The starting design was an 83-residue helical minibinder against a DUF6228 family protein from Pseudomonadaceae. It lay with its third helix across the target, flanked by contacts from its second and fourth helices.

Target sequence: MFAIHSTESGNTLIFDDVQGDYFSVCFSSSAQSVKREVWAYTDAYGLANLFEYLASHELPWQTSEKWESIEGEFMLEATCNYRGIVNFKVSISNLGITEPWKFEGNICTELGQLPALAKSARQFFGVSAG

Starting binder: MSLEELKRRAAAVDYGDFDELVALLDDVEEWLFENMGGNLANRHPRQEARALIREGLRRNPSIRPALHAIKDRVQARVARRQQ

Structure prediction before any mutation:
Amino acid sequence: MFAIHSTESGNTLIFDDVQGDYFSVCFSSSAQSVKREVWAYTDAYGLANLFEYLASHELPWQTSEKWESIEGEFMLEATCNYRGIVNFKVSISNLGITEPWKFEGNICTELGQLPALAKSARQFFGVSAG
Amino acid sequence: MSLEELKRRAAAVDYGDFDELVALLDDVEEWLFENMGGNLANRHPRQEARALIREGLRRNPSIRPALHAIKDRVQARVARRQQ
């Protein structure tokens, strides 16, 4: 399990159940919980690499950094403000069905938490070489 | 095939031509397999290649089942090369 806990609220984003090219993702707040299976095919290490890249920053950055699934069911986008507050914008959807739906939420953390997140993501997605 | 060639083909592809689009995306997926990154150097090129697949799906949603079939073909082709 790999989890992002908001430093500002009870919001969480949980990654679990890696099976082949799939993983499950669950966004939870006090008002709702949204869960979806995500197809990571073509880029199984993409999220781990995203967190490694984010963790390489000792100071706030100005770009938007994201990972998206090929079919669009999941997107994670990281930005950082000048005070070192990192925002993860989360999009979860199912648009290819008769009654489509989409969800967008946010989870904030701090720049100093990124090394720990990168370590957890690397362990969860199996990028470790040793 | 190079990523630059794939980008040129994508700029000229007929998104309404199912077979042409699937053939392009087959080659994009093979490029992604051959350029699998465990490092940050491939992050941007891989994002560009994956964007070609996402655009194909956006422009022609009927290819969605074919994306999974492309995966099976690419993986089989690679397995044969490694024998």

Binder R50 sat at the center, reaching between two target stretches, Y41 to D43 and W67 to I70. Around it, basic side chains paired with the target's acidic ones, while helix 4 leaned on target W39. Nothing was measured in a lab, so the structures and the effects of mutations were all computed predictions. Residues below belong to the binder unless marked as the target's.

## Mutant 1

R54A/L57I/R64F removed the arginines paired with target E68 and E71 and changed a leucine touching target E71. Compared with the start, it was predicted to produce far looser binding. No reliable pose emerged, plausibly because two salt bridges went at once.

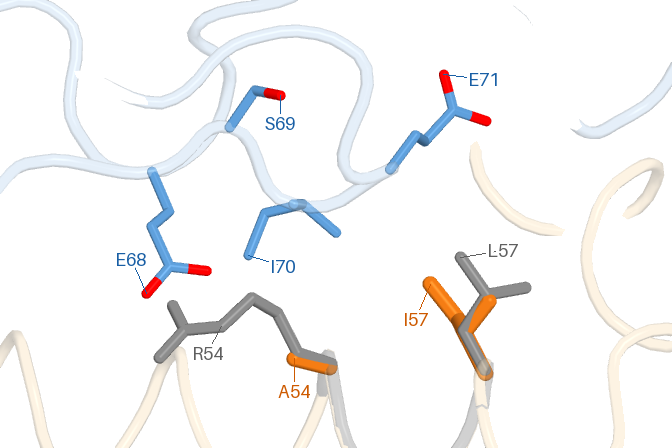
R54A and L57I laid onto the earlier pose near target E68 to E71, with old side chains gray, new ones orange and target residues blue. Only one of the repeated predictions is pictured each time, with dashes for its possible hydrogen bonds; the description keeps to bonds found in a majority of the models.

## Mutant 2

H68F/K71F replaced two residues resting on target W39, of which K71 also met target D21 and Y41. This variant was modelled as binding less tightly than the running best. Both phenylalanines reached target W39, but aromatic packing apparently did not repay the lost salt bridge to target D21.

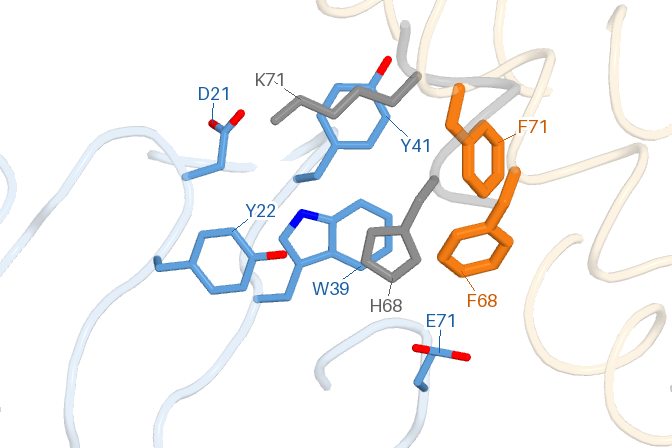
H68F and K71F near target D21, W39 and Y41.

## Mutant 3

N39S/R64H/H68L changed residues that grazed target N49, paired with target E71 and lay against target W39, respectively. Given these mutations, binding was expected to diminish. L68 kept its contact, while H64 hydrogen-bonded to target E71, probably a poor substitute for a full charge pair.

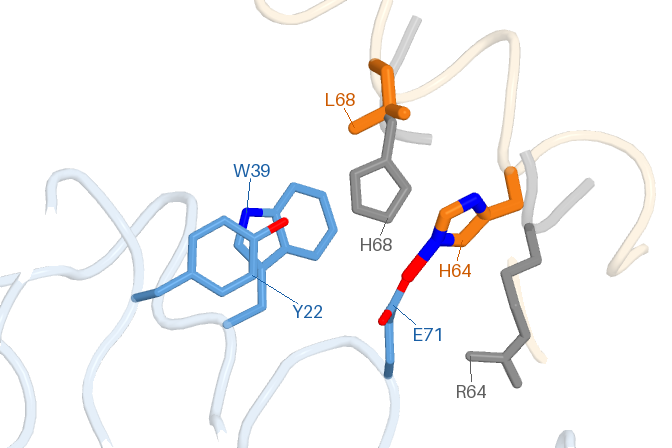
R64H and H68L near target Y22, W39 and E71.

## Mutant 4

R50Y/K71L removed the lysine paired with target D21 and the central arginine, which paired with target D43 and hydrogen-bonded to target T42 and the backbone of target Y41 and E68. After this, the binder was predicted to bind far more loosely. It could not be placed with confidence, and tyrosine presumably could not reproduce arginine's charge and multiple hydrogen bond donors.

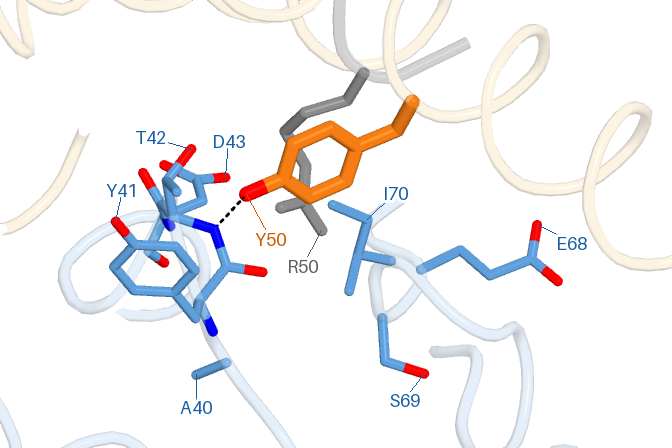
R50Y near target Y41, T42, D43 and E68.

## Mutant 5

G38H/R64F/K71L altered a glycine skimming target N49 and the partners of target E71 and D21. It was expected to weaken binding greatly. There was no dependable pose to inspect, but losing both of helix 4's salt bridges was a likely cause.

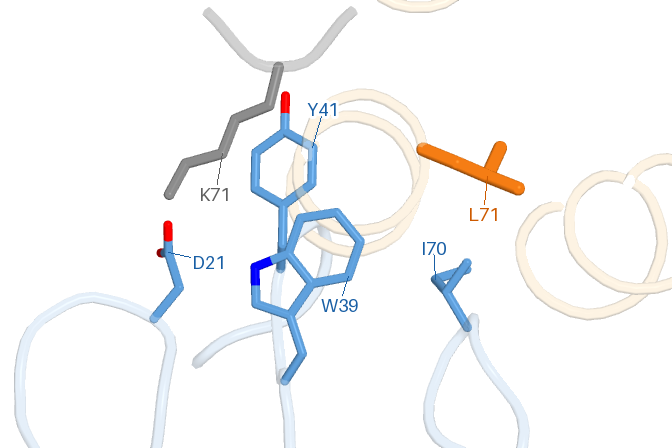
K71L laid onto the earlier pose near target D21, W39 and Y41.

## Mutant 6

L32Y/R43E/R50P changed a leucine on target T42, the arginine paired with target E65, and the central arginine. Against the running best, it produced far looser predicted binding, with no settled pose. Proline may have both erased the central network and distorted helix 3, while E43 may have repelled target E65.

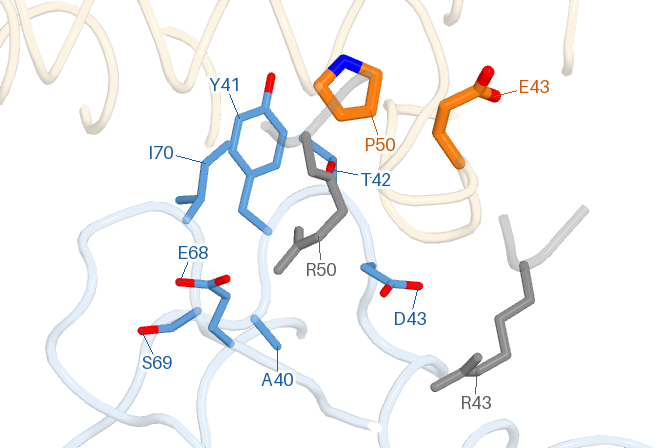
R50P and R43E, with target Y41, D43, E68 and I70.

## Mutant 7

L40V/K71L shortened a leucine lying across target N49, E52 and Y53 and replaced the partner of target D21. The variant was computed to bind less tightly than the running best. V40 reached only target Y53, and L71 kept its neighbors without the salt bridge. Either loss could have mattered.

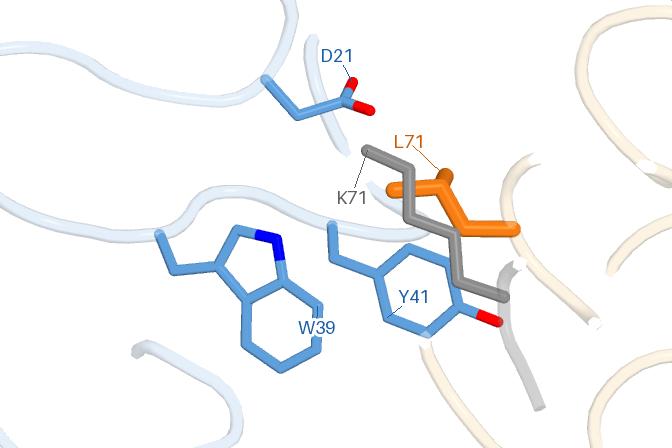
K71L near target D21, W39 and Y41.

## Mutant 8

K7E/R50Y/L67I changed a lysine with no lasting target contact, the central arginine and a leucine on target W39. Given this set, much diminished binding was expected. The placement was unreliable, and the R50Y shared with mutant 4 was the main suspect.

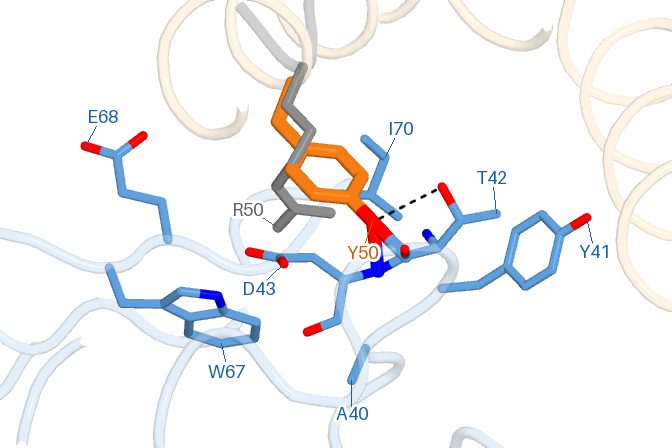
R50Y near target D43, W67, E68 and I70.

## Mutant 9

R50G/I53Q/R64G stripped away the central arginine and the partner of target E71, and made the isoleucine on target I70 polar. Afterward the binder was predicted to hold far more loosely. No convincing complex formed; besides deleting contacts, the glycines may have destabilized their helices.

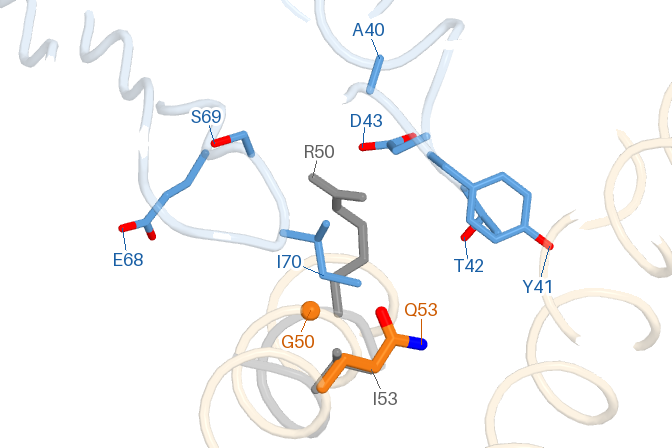
R50G and I53Q near target Y41, D43 and I70.

## Mutant 10

R50H/R54S replaced the arginines paired with target D43 and E68. It was expected to weaken binding sharply. H50 hydrogen-bonded to the backbone of target E68 and I70 but no longer reached target D43, and S54 hardly met the surface. The shorter side chains seemed unable to span the site.

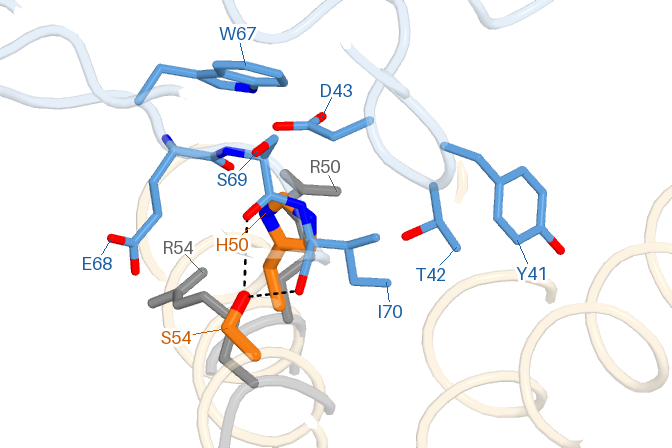
R50H and R54S near target D43, E68, S69 and I70.

## Mutant 11

M36P/R43F changed a loop methionine without a stable target contact and the arginine paired with target E65. Compared with the running best, it produced tighter predicted binding, and both mutations were carried forward.

F43 settled against target N49, L50 and Y53, H44 picked up target Y53 and E65, and P36 only brushed the target's C-terminus. Covering a partly hydrophobic patch probably helped, although proline might also have stiffened the loop.

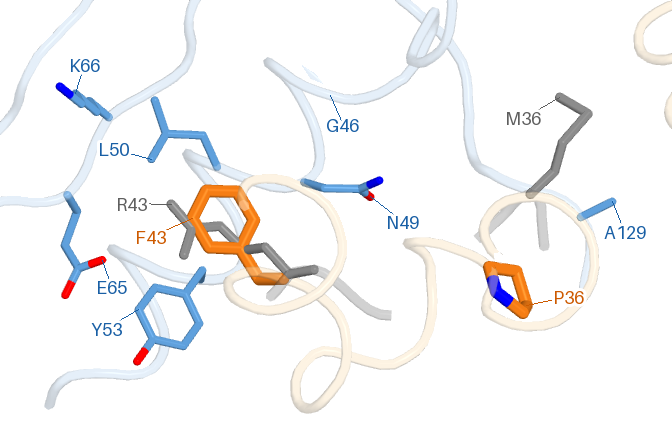
R43F and M36P, with target N49, L50, Y53, E65 and A129.

## Mutant 12

G37V/K71E/Q82L changed a glycine whose backbone hydrogen-bonded to target N49, the partner of target D21, and a glutamine grazing target Y45. This variant was predicted to bind less tightly than the running best. V37 rested on target Y45 and N49, but the new glutamate sat near target D21, where repulsion likely outweighed any gain.

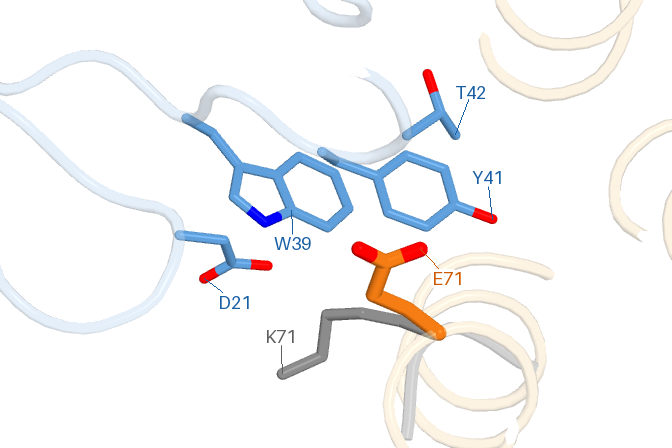
K71E near target D21, W39 and Y41.

## Mutant 13

G37T/L40I/H68W changed the same glycine, the leucine on target E52 and Y53, and the histidine on target W39. Given these mutations, improved binding was expected, and all three entered the running best.

T37 kept the backbone bond and added hydrogen bonds to target D43 and the backbone of target Y45 and G46. I40 touched target N49 and E52, and W68 stayed on target W39. Threonine's hydroxyl seemed to suit this polar spot, but its contribution was not isolated.

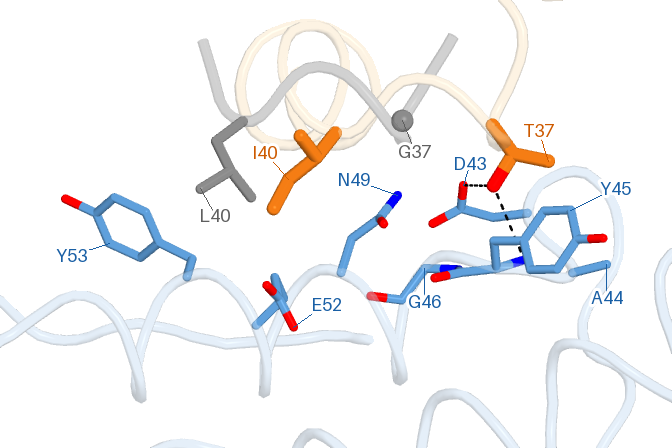
G37T and L40I near target D43, Y45, N49 and E52.

## Mutant 14

E29R/R54Y/K71E replaced a glutamate hydrogen-bonded to target Y41, the partner of target E68, and the lysine now lying on target W39 and Y41. After this, modelled binding was far looser. R29 moved to target T42 and G130, Y54 kept only target I70, and binder E71 approached target D21. Poorer charge matching was a likely reason.

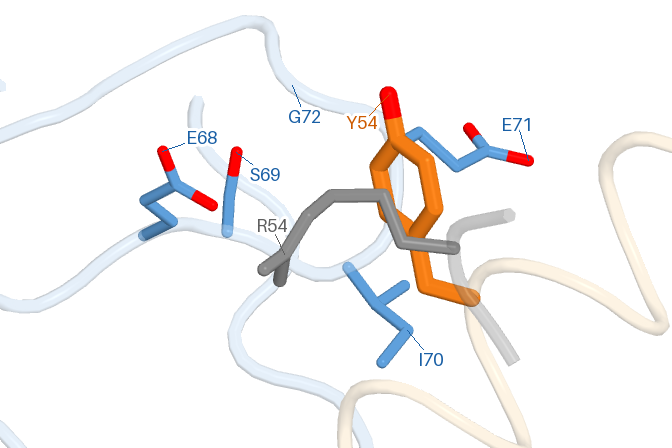
R54Y near target E68, S69 and I70.

## Mutant 15

E29Y/T37E/R46Q changed the glutamate on target Y41, the hydrogen-bonding threonine, and an arginine holding target T42 and D43. It was expected to weaken binding severely. The pose shifted, with Y29 reaching target W39, I70 and E71, E37 making little contact, and Q46 bonding only to target T42. Removing a positive charge and adding a negative one near target D43 probably hurt.

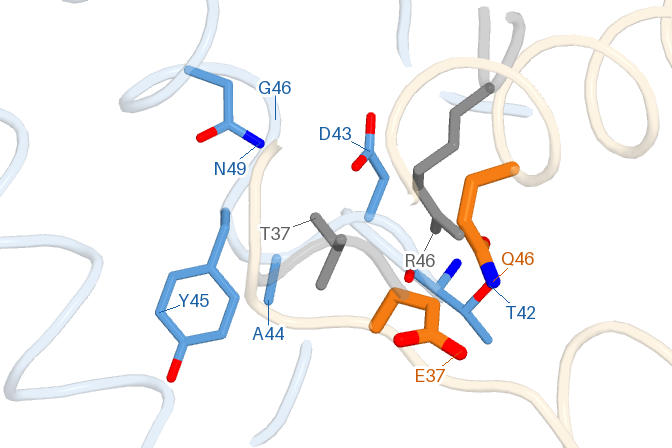
T37E and R46Q near target T42, D43 and Y45.

## Mutant 16

Q47R/R50F/K71L altered a glutamine hydrogen-bonded to target D43, the central arginine, and the lysine on target W39 and Y41. It produced far looser computed binding than the running best. R47 paired with target D43, F50 merely leaned on that residue, and L71 stayed on target Y41. A nearby arginine apparently could not replace R50's hydrogen bonds.

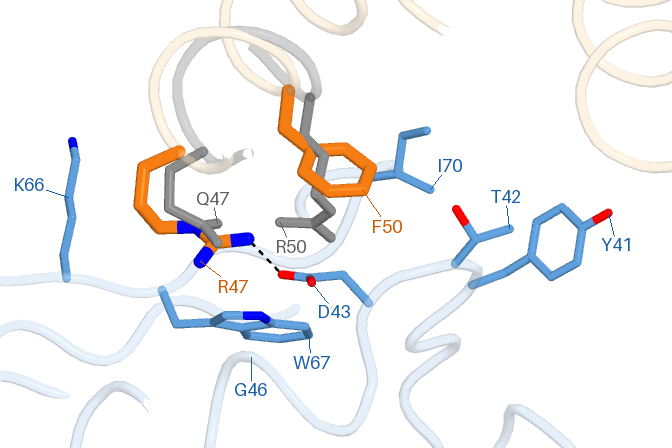
R50F and Q47R near target T42, D43 and W67.

## Mutant 17

E29V/T37G removed the hydrogen bond to target Y41 and the threonine's side-chain bonds around target D43. This variant was predicted to bind about as tightly as the running best and was not kept. V29 lay against target Y41 and T42, and G37 retained the backbone bond to target N49. Either the lost bonds were worth little or new packing offset them.

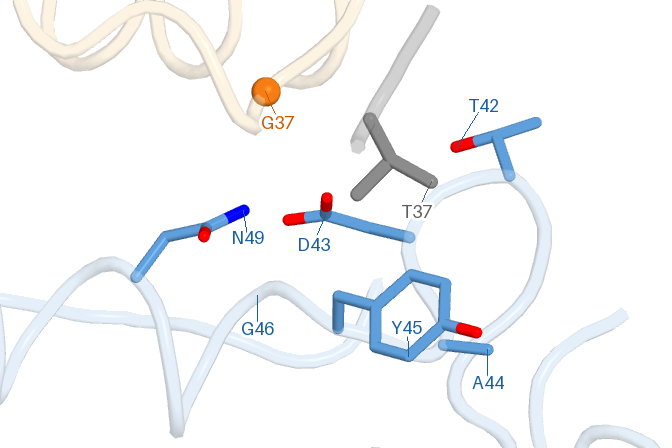
T37G near target D43, Y45, G46 and N49.

## Mutant 18

E29V/I40L/W68P changed the glutamate on target Y41, the isoleucine on target N49 and E52, and the tryptophan on target W39. Given these mutations, binding was expected to improve, and all three were kept.

V29 and I53 rested on target Y41, and L40 and F43 regained target Y53. However, P68 scarcely reached the target and T37 lost its bond to target D43. Better packing on the two tyrosines may have helped, but the contacts did not explain proline's role.

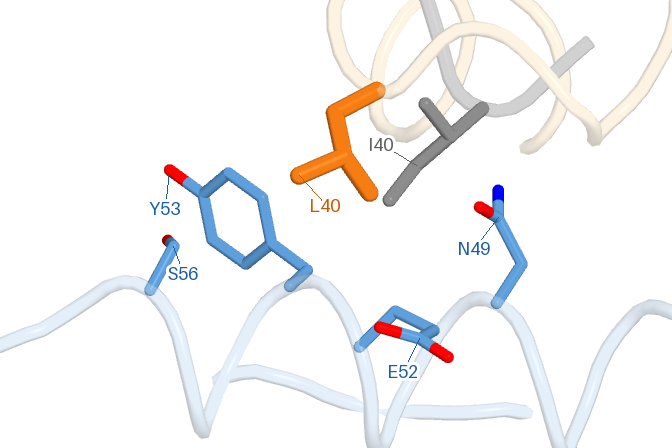
I40L near target N49, E52, Y53 and S56.

## What the predictions favored

Mutant 18 was the best overall, predicted to bind far more tightly than the start. It carried E29V/M36P/G37T/R43F/H68P, with position 40 back at leucine.

Final binder: MSLEELKRRAAAVDYGDFDELVALLDDVVEWLFENPTGNLANFHPRQEARALIREGLRRNPSIRPALPAIKDRVQARVARRQQ

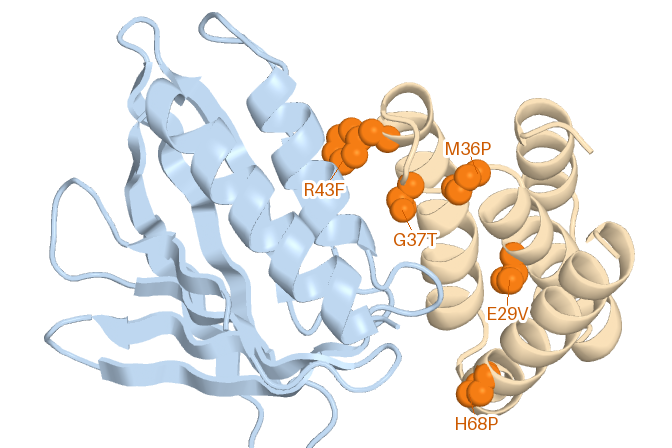
The final complex, with the target pale blue, the binder pale orange and side chains differing from the start as orange spheres.

The predictions favored long, positive side chains facing the target's acids: R46 and R50 at target D43, R54 at target E68, R64 at target E71, and K71 at target D21. R50 looked central, since every mutant lacking it fared far worse, though it was never changed alone.

Around those charges they favored hydrophobic packing, with L40 and F43 on the target helix bearing Y53, V29 and I53 on target Y41, and L67 on target W39. Position 43 was where an arginine could be given up, with H44 taking over target E65. Position 37 accepted glycine or threonine, and position 68 did not appear to need a large ring.

The changes to avoid, by these predictions, were replacing R50, trading the other retained salt bridges for neutral side chains, and placing acids beside target D21 or D43.